Mutating a minibinder against a tetratricopeptide repeat protein

The target is a tetratricopeptide repeat protein from an Actinomycetes bacterium, possibly a single domain.

Target sequence: MNAAEQRELAVSTFNRVWELLDLPERTPEEIDEMTHAAHVSCYVWSKIGGPANVARGEWQCARVYAILGRAEPALWHAQRCLELTEAGGDGFEDWDLPGAHQALAHAHVAAGNLNEARAWAALAREELEGVEDPEDREVIARQVEELGLEP

Starting binder: SEEEKEMKKLEKSLATMVRVAELKKELGDTPEEILQKILNALGYQPGLTEKMKEKIIDVFKKFFKENFGIEDSSNIEKSLNELFAELDALEAQ

Computed backbone of the complex, before any changes:
């Protein structure tokens, strides 16, 4: 598989997971596809992409597991997303950091760690004020508010 | 200059790591747990110059002193220098 085909695979699996996450309910087959596709995307990015690509792959893995209620892997992937984002590098945008904090908040909700979840969500809200693009801001703000955590 | 630009990126990254470390402290993480998370994040830093390494050491020595009262920074410095040596070895490959 050449580099262009690998990039297409990484992008298409990422987009497919996004579609599956938007479903109101998922069949067992859709859950299986969503989980595998998130890992395929993240793995391929780890081979051909930059640090921002990998961090966003980890973000998506964390979100998949958090939505499924699988707390341990959600925390693991969210923490990796945060560590990559903290280190920075090529390709990171102003929304990546609050996105990583939202993923960690969501993983803590799945773990039942509500004090931690509130703390990470509050930090994400604070950082969203610095996100220039209103569409980027709205996506992450909605994800934070969907956690149902009090300010 | 290119060197000044890279130092500014590092300073922003370090400020973020400190902010996260402060939150982890307030959530009850131990200094050892916080140090390990800092080392994990720093493990993704490419191409650290000696000036950058000095800055990293200074920032985190200050953090642990101010937040945990750790006056003997020898363990912190050892951990950071071991990481820097590991990163240098990987770049040489």
């Amino acid at each position: 598989m050449n580099a262009a085909e690998q990039r297409e695979l990484a992008v298409s699996t990422f987009n497919r997971v996004w579609e599956l996450l938007d479903l109101p309910e998922r069949t067992p087959e859709e859950i299986d596809e969503m989980t595998h596709a998130a890992h395929v995307s993240c793995y391929v990015w780890s081979k051909i992409g930059g640090p921002a690509n990998v961090a966003r792959g980890e973000w998506q893995c964390a979100r998949v597991y958090a939505i499924l209620g699988r707390a341990e892997p959600a925390l693991w992937h969210a923490q990796r997303c945060l560590e990559l984002t903290e280190a920075g590098g090529d390709g990171f945008e102003d929304w990546d950091l609050p996105g990583a904090h939202q993923a960690l908040a969501h993983a803590h909700v799945a773990a039942g760690n509500l004090n931690e979840a509130r703390a990470w969500a509050a930090l994400a809200r604070e950082e969203l004020e610095g996100v220039e693009d209103p569409e980027d801001r709205e996506v992450i703000a909605r994800q934070v508010e969907e956690l149902g955590l009090e300010p | 200059s290119e060197e000044e630009k890279e130092m500014k990126k590092l300073e922003k990254s370090l400020a973020t790591m400190v902010r996260v470390a402060e939150l982890k402290k307030e959530l009850g993480d131990t200094p050892e747990e916080i140090l390990q998370k800092i080392l994990n994040a720093l493990g993704y830093q490419p191409g650290l110059t000696e000036k950058m390494k000095e800055k990293i050491i200074d920032v985190f020595k200050k953090f642990f002193k101010e937040n945990f009262g750790i006056e003997d920074s020898s363990n912190i410095e050892k951990s950071l220098n071991e990481l820097f040596a590991e990163l240098d070895a990987l770049e040489a490959q």

All structures and binding outcomes here come from computation, and none from measurement.

1. Q: The starting binder is the first parent, meaning the best design so far. Its V20, in helix 1, rests against target L82, E86 and W120, and its A41, in helix 2, against E83 and E86. Is V20N/A41S predicted to bind more strongly or more weakly? A: More strongly, so it becomes the parent. N20 hydrogen-bonds to target E86 and H101 while still touching W120, and S41 also bonds to E86. The pair probably gives this carboxylate the polar partners it lacked, though neither mutation is tested alone.

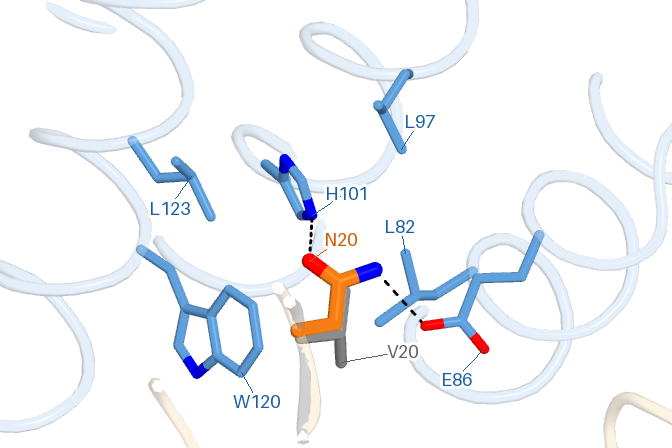
V20N among target L82, E86, H101 and W120, with the old side chain gray, the new one orange and target residues blue. These views use one predicted model apiece and draw its polar contacts as dashes; the text goes by what most predictions agree on, which may be fewer bonds.

2. Q: Binder N20 bonds to target E86 and H101, and loop residue Q45 to the backbone of target A87. What would you anticipate from N20P/Q45W? A: A steep predicted decline, and the parent stays. No reliable complex emerges. Proline may disrupt helix 1, and cannot make asparagine's bonds, but the bulky tryptophan could also contribute.

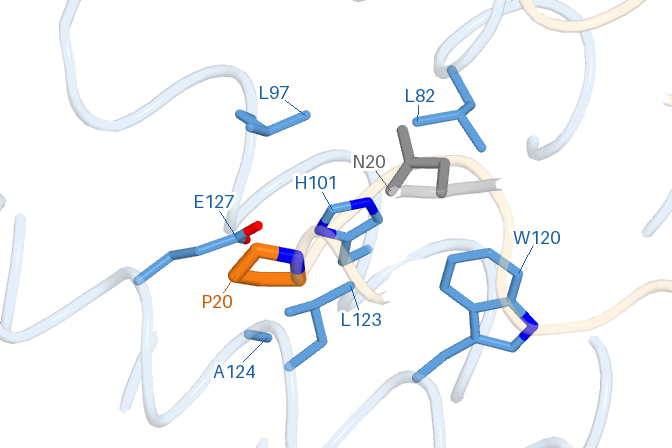
N20P laid onto the parent's pose, near target L82, H101 and W120.

3. Q: In binder helix 2, N40 hydrogen-bonds to target E83 and S41 to E86. Which way does predicted affinity move with N40Q/S41Y? A: Sharply downward, so the candidate is discarded. Its placement is uncertain. Both side chains grow, and tyrosine in particular may not fit where serine did.

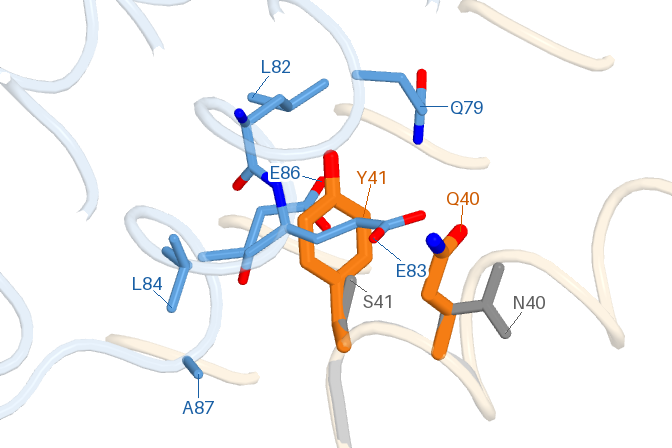
N40Q/S41Y laid onto the parent's pose, near target E83 and E86.

4. Q: Binder T30 lies in a loop and makes no lasting contact with the target. Would you keep T30S or drop it? A: Drop it; predicted binding suffers badly. S30 makes no lasting contact either, yet binder L27 leaves target W120 and binder N40 loses its bond to E83. The contacts do not explain how one methyl group does this.

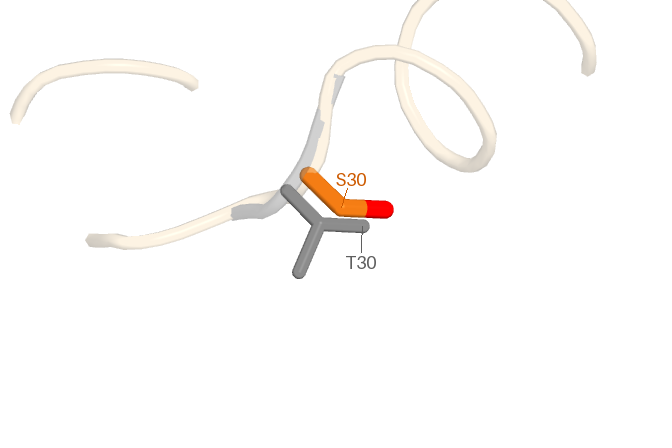
T30S, with no target residue close enough to draw.

5. Q: In binder helix 1, R19 touches target L123 and forms a salt bridge with E126, while in helix 2, S41 bonds to target E86. Is predicted binding lower or higher after R19K/S41E? A: Much lower, and the parent stands. The model finds no trustworthy arrangement. Glutamate may be repelled by target E83 and E86, and lysine keeps arginine's charge but has less reach.

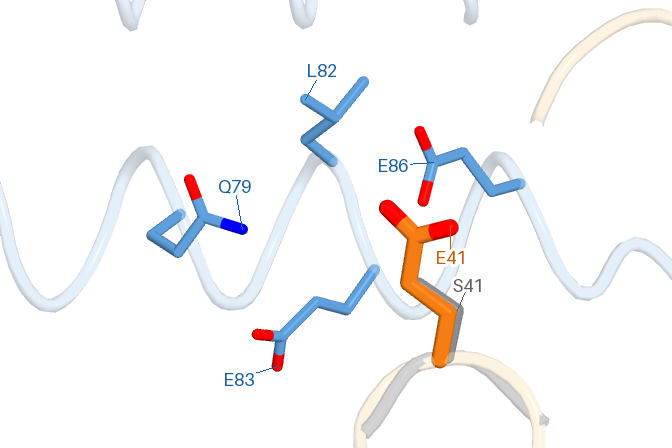
S41E laid onto the parent's pose, near target E83 and E86.

6. Q: Binder L23, in helix 1, lies against target A119, W120 and L123. Is L23V expected to keep, gain or lose binding? A: It is expected to gain, and becomes the parent. V23 touches only target W120, while binder S41 now also presses against E86. The shorter side chain may let the binder settle more snugly.

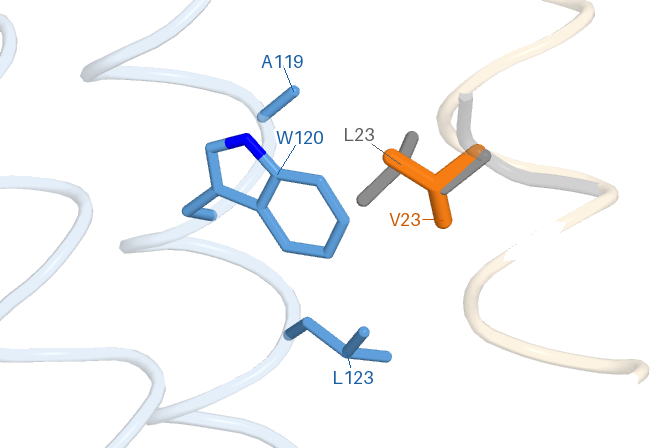
L23V beside target A119, W120 and L123.

7. Q: Binder L27, late in helix 1, covers target E116, A119 and W120. Is L27R modelled as a stronger binder or a weaker one? A: A far weaker one, so leucine stays. R27 touches only target E116, without a salt bridge. Elsewhere, binder N20 gains target L82 and binder S41 bonds to the E83 backbone, but binder Y44 loses its bond to R80. Giving up nonpolar cover of A119 and W120 is the likely cost.

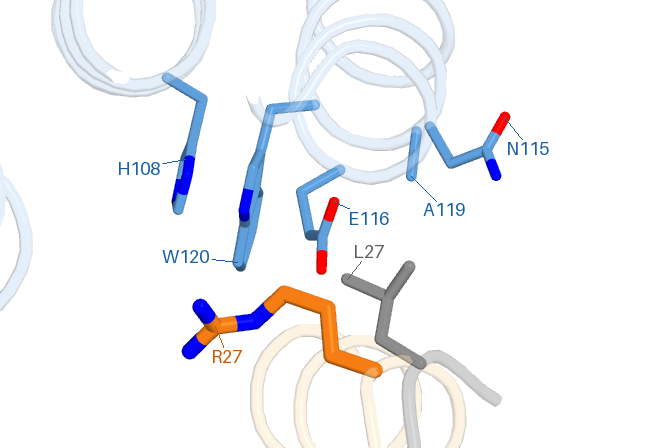
L27R beside target E116, A119 and W120.

8. Q: Binder N20 and S41 both hydrogen-bond to target E86, and N20 also to H101. What would you anticipate from N20V/S41T? A: A large predicted decline; neither mutation is kept. V20 touches target E86 and W120 but cannot replace those hydrogen bonds. T41 still bonds to E86 and touches A87, while binder N40 loses E83. Both the missing amide and the added methyl may matter.

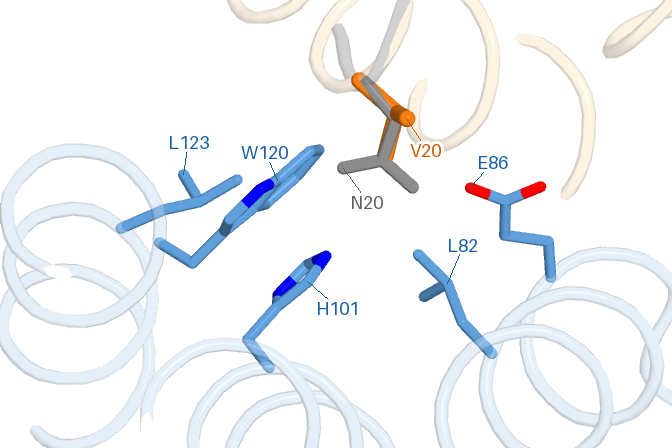
N20V beside target E86, H101 and W120.

9. Q: Binder N20 bridges target E86 and H101, and Q45 bonds to the target's A87 backbone. Where does predicted affinity go with N20L/Q45V? A: Far downward, leaving the parent in place. No dependable binding position appears. Neither new side chain can hydrogen-bond, which plausibly leaves polar target groups unsatisfied.

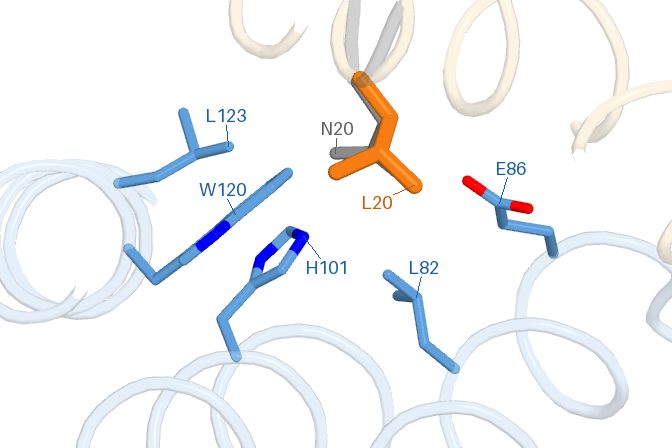
N20L laid onto the parent's pose, near target E86, H101 and W120.

10. Q: Binder N20 bonds to target E86 and H101, and both it and L27 touch target W120. Would you keep N20W/L27H? A: No; predicted binding suffers greatly. The binder cannot be placed with confidence. Tryptophan may crowd the site, and histidine may cover W120 less well than leucine.

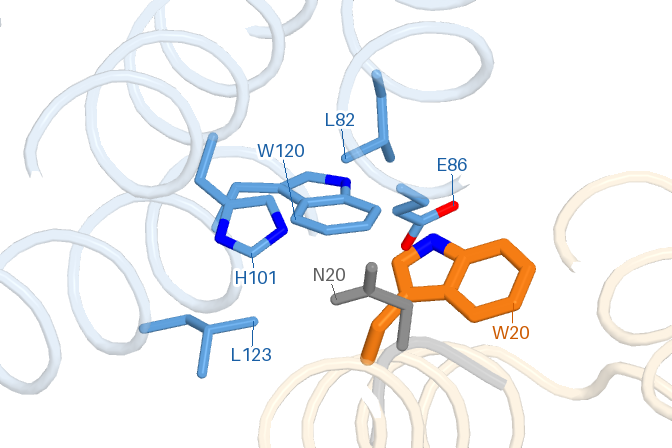
N20W near target E86, H101 and W120.

11. Q: Binder V23 touches target W120, and Q45 bonds to the target's A87 backbone. Is predicted binding lower or higher after V23W/Q45L? A: Lower, so the parent remains. W23 contacts target A119, W120 and L123 and bonds to the A119 backbone. L45 merely touches target A87, to whose backbone binder S13 now bonds. However, binder R19, N20 and S41 lose packing against L123, W120 and E86, respectively. The large ring may displace its neighbors, though Q45L could share responsibility.

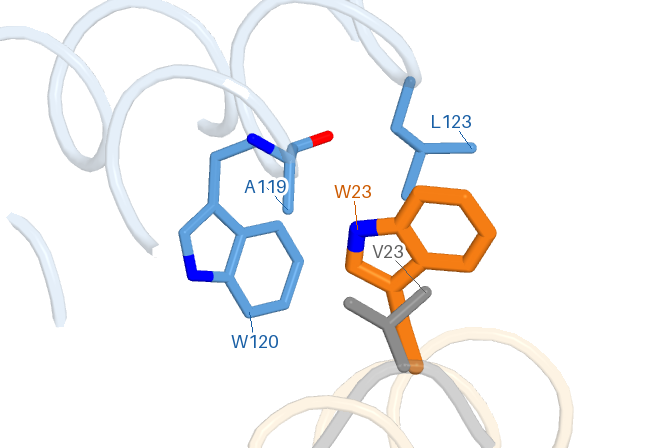
V23W beside target A119, W120 and L123.

12. Q: In binder helix 1, T16 touches target L97, and R19 touches L123 and pairs with E126. Is T16S/R19F expected to keep, gain or lose binding? A: It is expected to lose a great deal, and is set aside. The modelled complex is unreliable. Phenylalanine cannot form the salt bridge and serine offers less nonpolar surface, so either may be the cause.

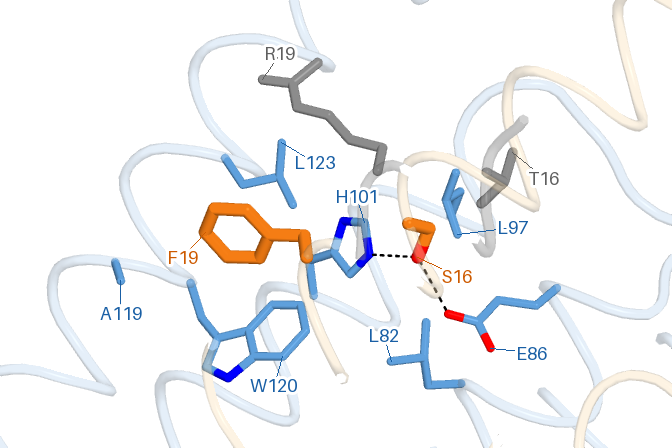
T16S/R19F near target L97, W120 and L123.

13. Q: Binder R19 meets target L123 and E126, while Y44, in helix 2, bonds to target R80 and lies against E83 and L84. Is R19A/Y44E predicted to be stronger or weaker? A: Much weaker; the parent is retained. A19 has no stable target contact. E44 forms a salt bridge with target R80 and touches L84, but both it and binder S41 lose packing against E83. The new charge pair apparently cannot offset losing the arginine and the ring.

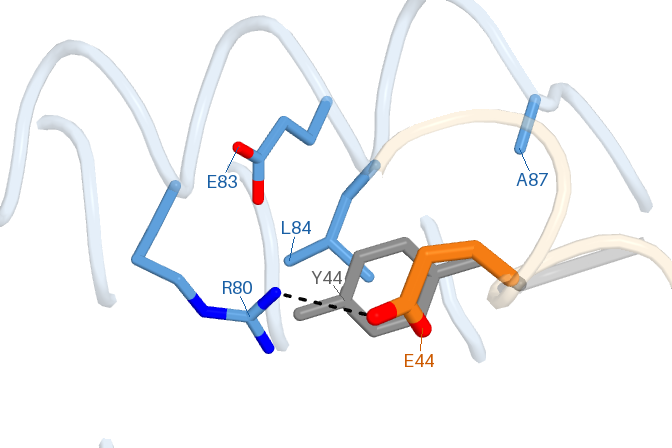
Y44E beside target R80, E83 and L84.

14. Q: Binder N20 bonds to target E86 and H101, and L27 covers E116, A119 and W120. What would you anticipate from N20Q/L27Q? A: A severe predicted decline, so it is dropped. No convincing complex forms in the model. Glutamine may be too long at position 20, too polar at 27, or both.

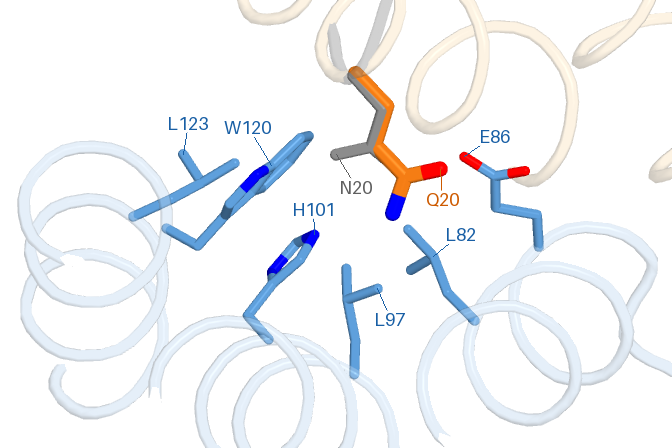
N20Q laid onto the parent's pose, near target E86, H101 and W120.

15. Q: Binder Y44 hydrogen-bonds to target R80 and rests on E83 and L84. Which way does predicted affinity move with Y44F? A: Steeply downward, and tyrosine stays. Only a hydroxyl is removed, which suggests it matters, but the binder's position is too uncertain to show why.

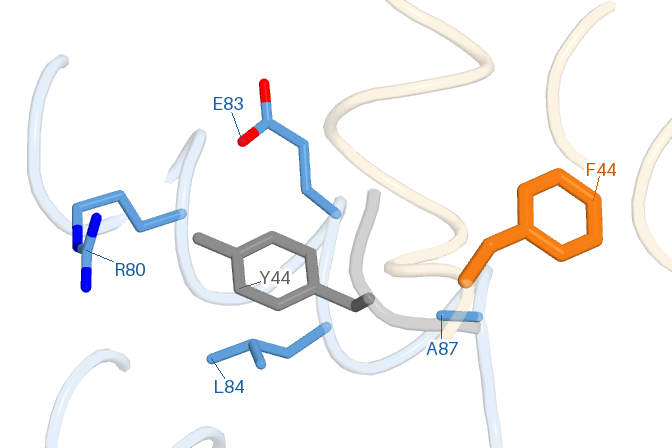
Y44F laid onto the parent's pose, near target R80, E83 and L84.

16. Q: Binder D29, in a loop, has no persistent target contact, and K37, in helix 2, only grazes target Q79. Would you keep D29Y/K37R or drop it? A: Keep it; predicted binding improves. Y29 lies against target E116 and hydrogen-bonds to it, while R37 contacts Q79 and forms a salt bridge with E83. Both plausibly suit this acidic surface, though their contributions cannot be separated. Binder S41 loses packing against E86, and binder Y44 loses its R80 bond, so that bond alone may not explain Y44F.

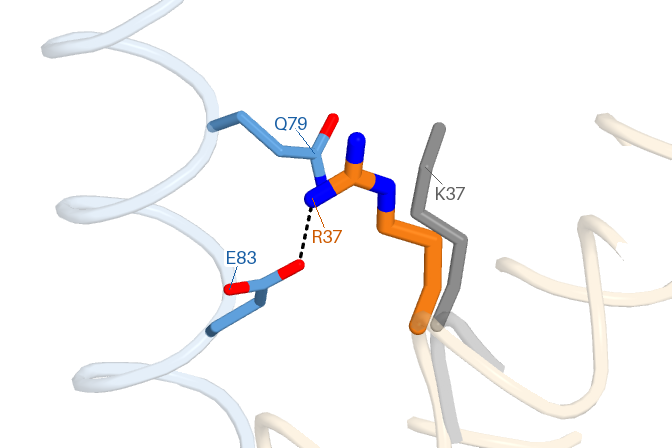
K37R beside target Q79 and E83.

The best design carries V20N/L23V/D29Y/K37R/A41S. It is predicted to bind far better than the starting binder, with a confidently modelled interface.

Final binder: SEEEKEMKKLEKSLATMVRNAEVKKELGYTPEEILQRILNSLGYQPGLTEKMKEKIIDVFKKFFKENFGIEDSSNIEKSLNELFAELDALEAQ

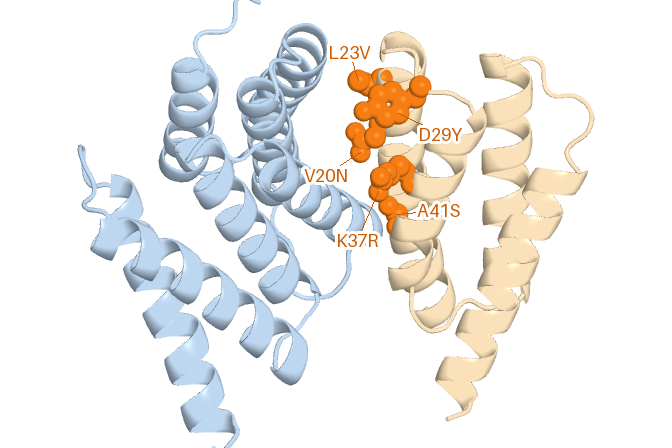
The final complex, with the target pale blue, the binder pale orange and mutated side chains as orange spheres.

The predictions favor compact polar partners for target E86: asparagine at binder position 20, which also reaches H101, and serine at 41. Around target W120 they favor modest nonpolar side chains, valine at binder 23 and leucine at 27. For the other glutamates, they favor binder R19 facing E126 and, tested together, R37 facing E83 and Y29 facing E116. Binder T16, N40, Y44 and Q45 round out the interface against target L97, E83, L84 and A87.

The predictions disfavor arginine at binder 27, phenylalanine at 44 and serine at 30, even though that loop position lacks steady contact. With less certainty, because these mutations come in pairs, they also argue against replacing R19, N20 or Q45, putting bulk at 23 or 41, and placing a negative charge at 41.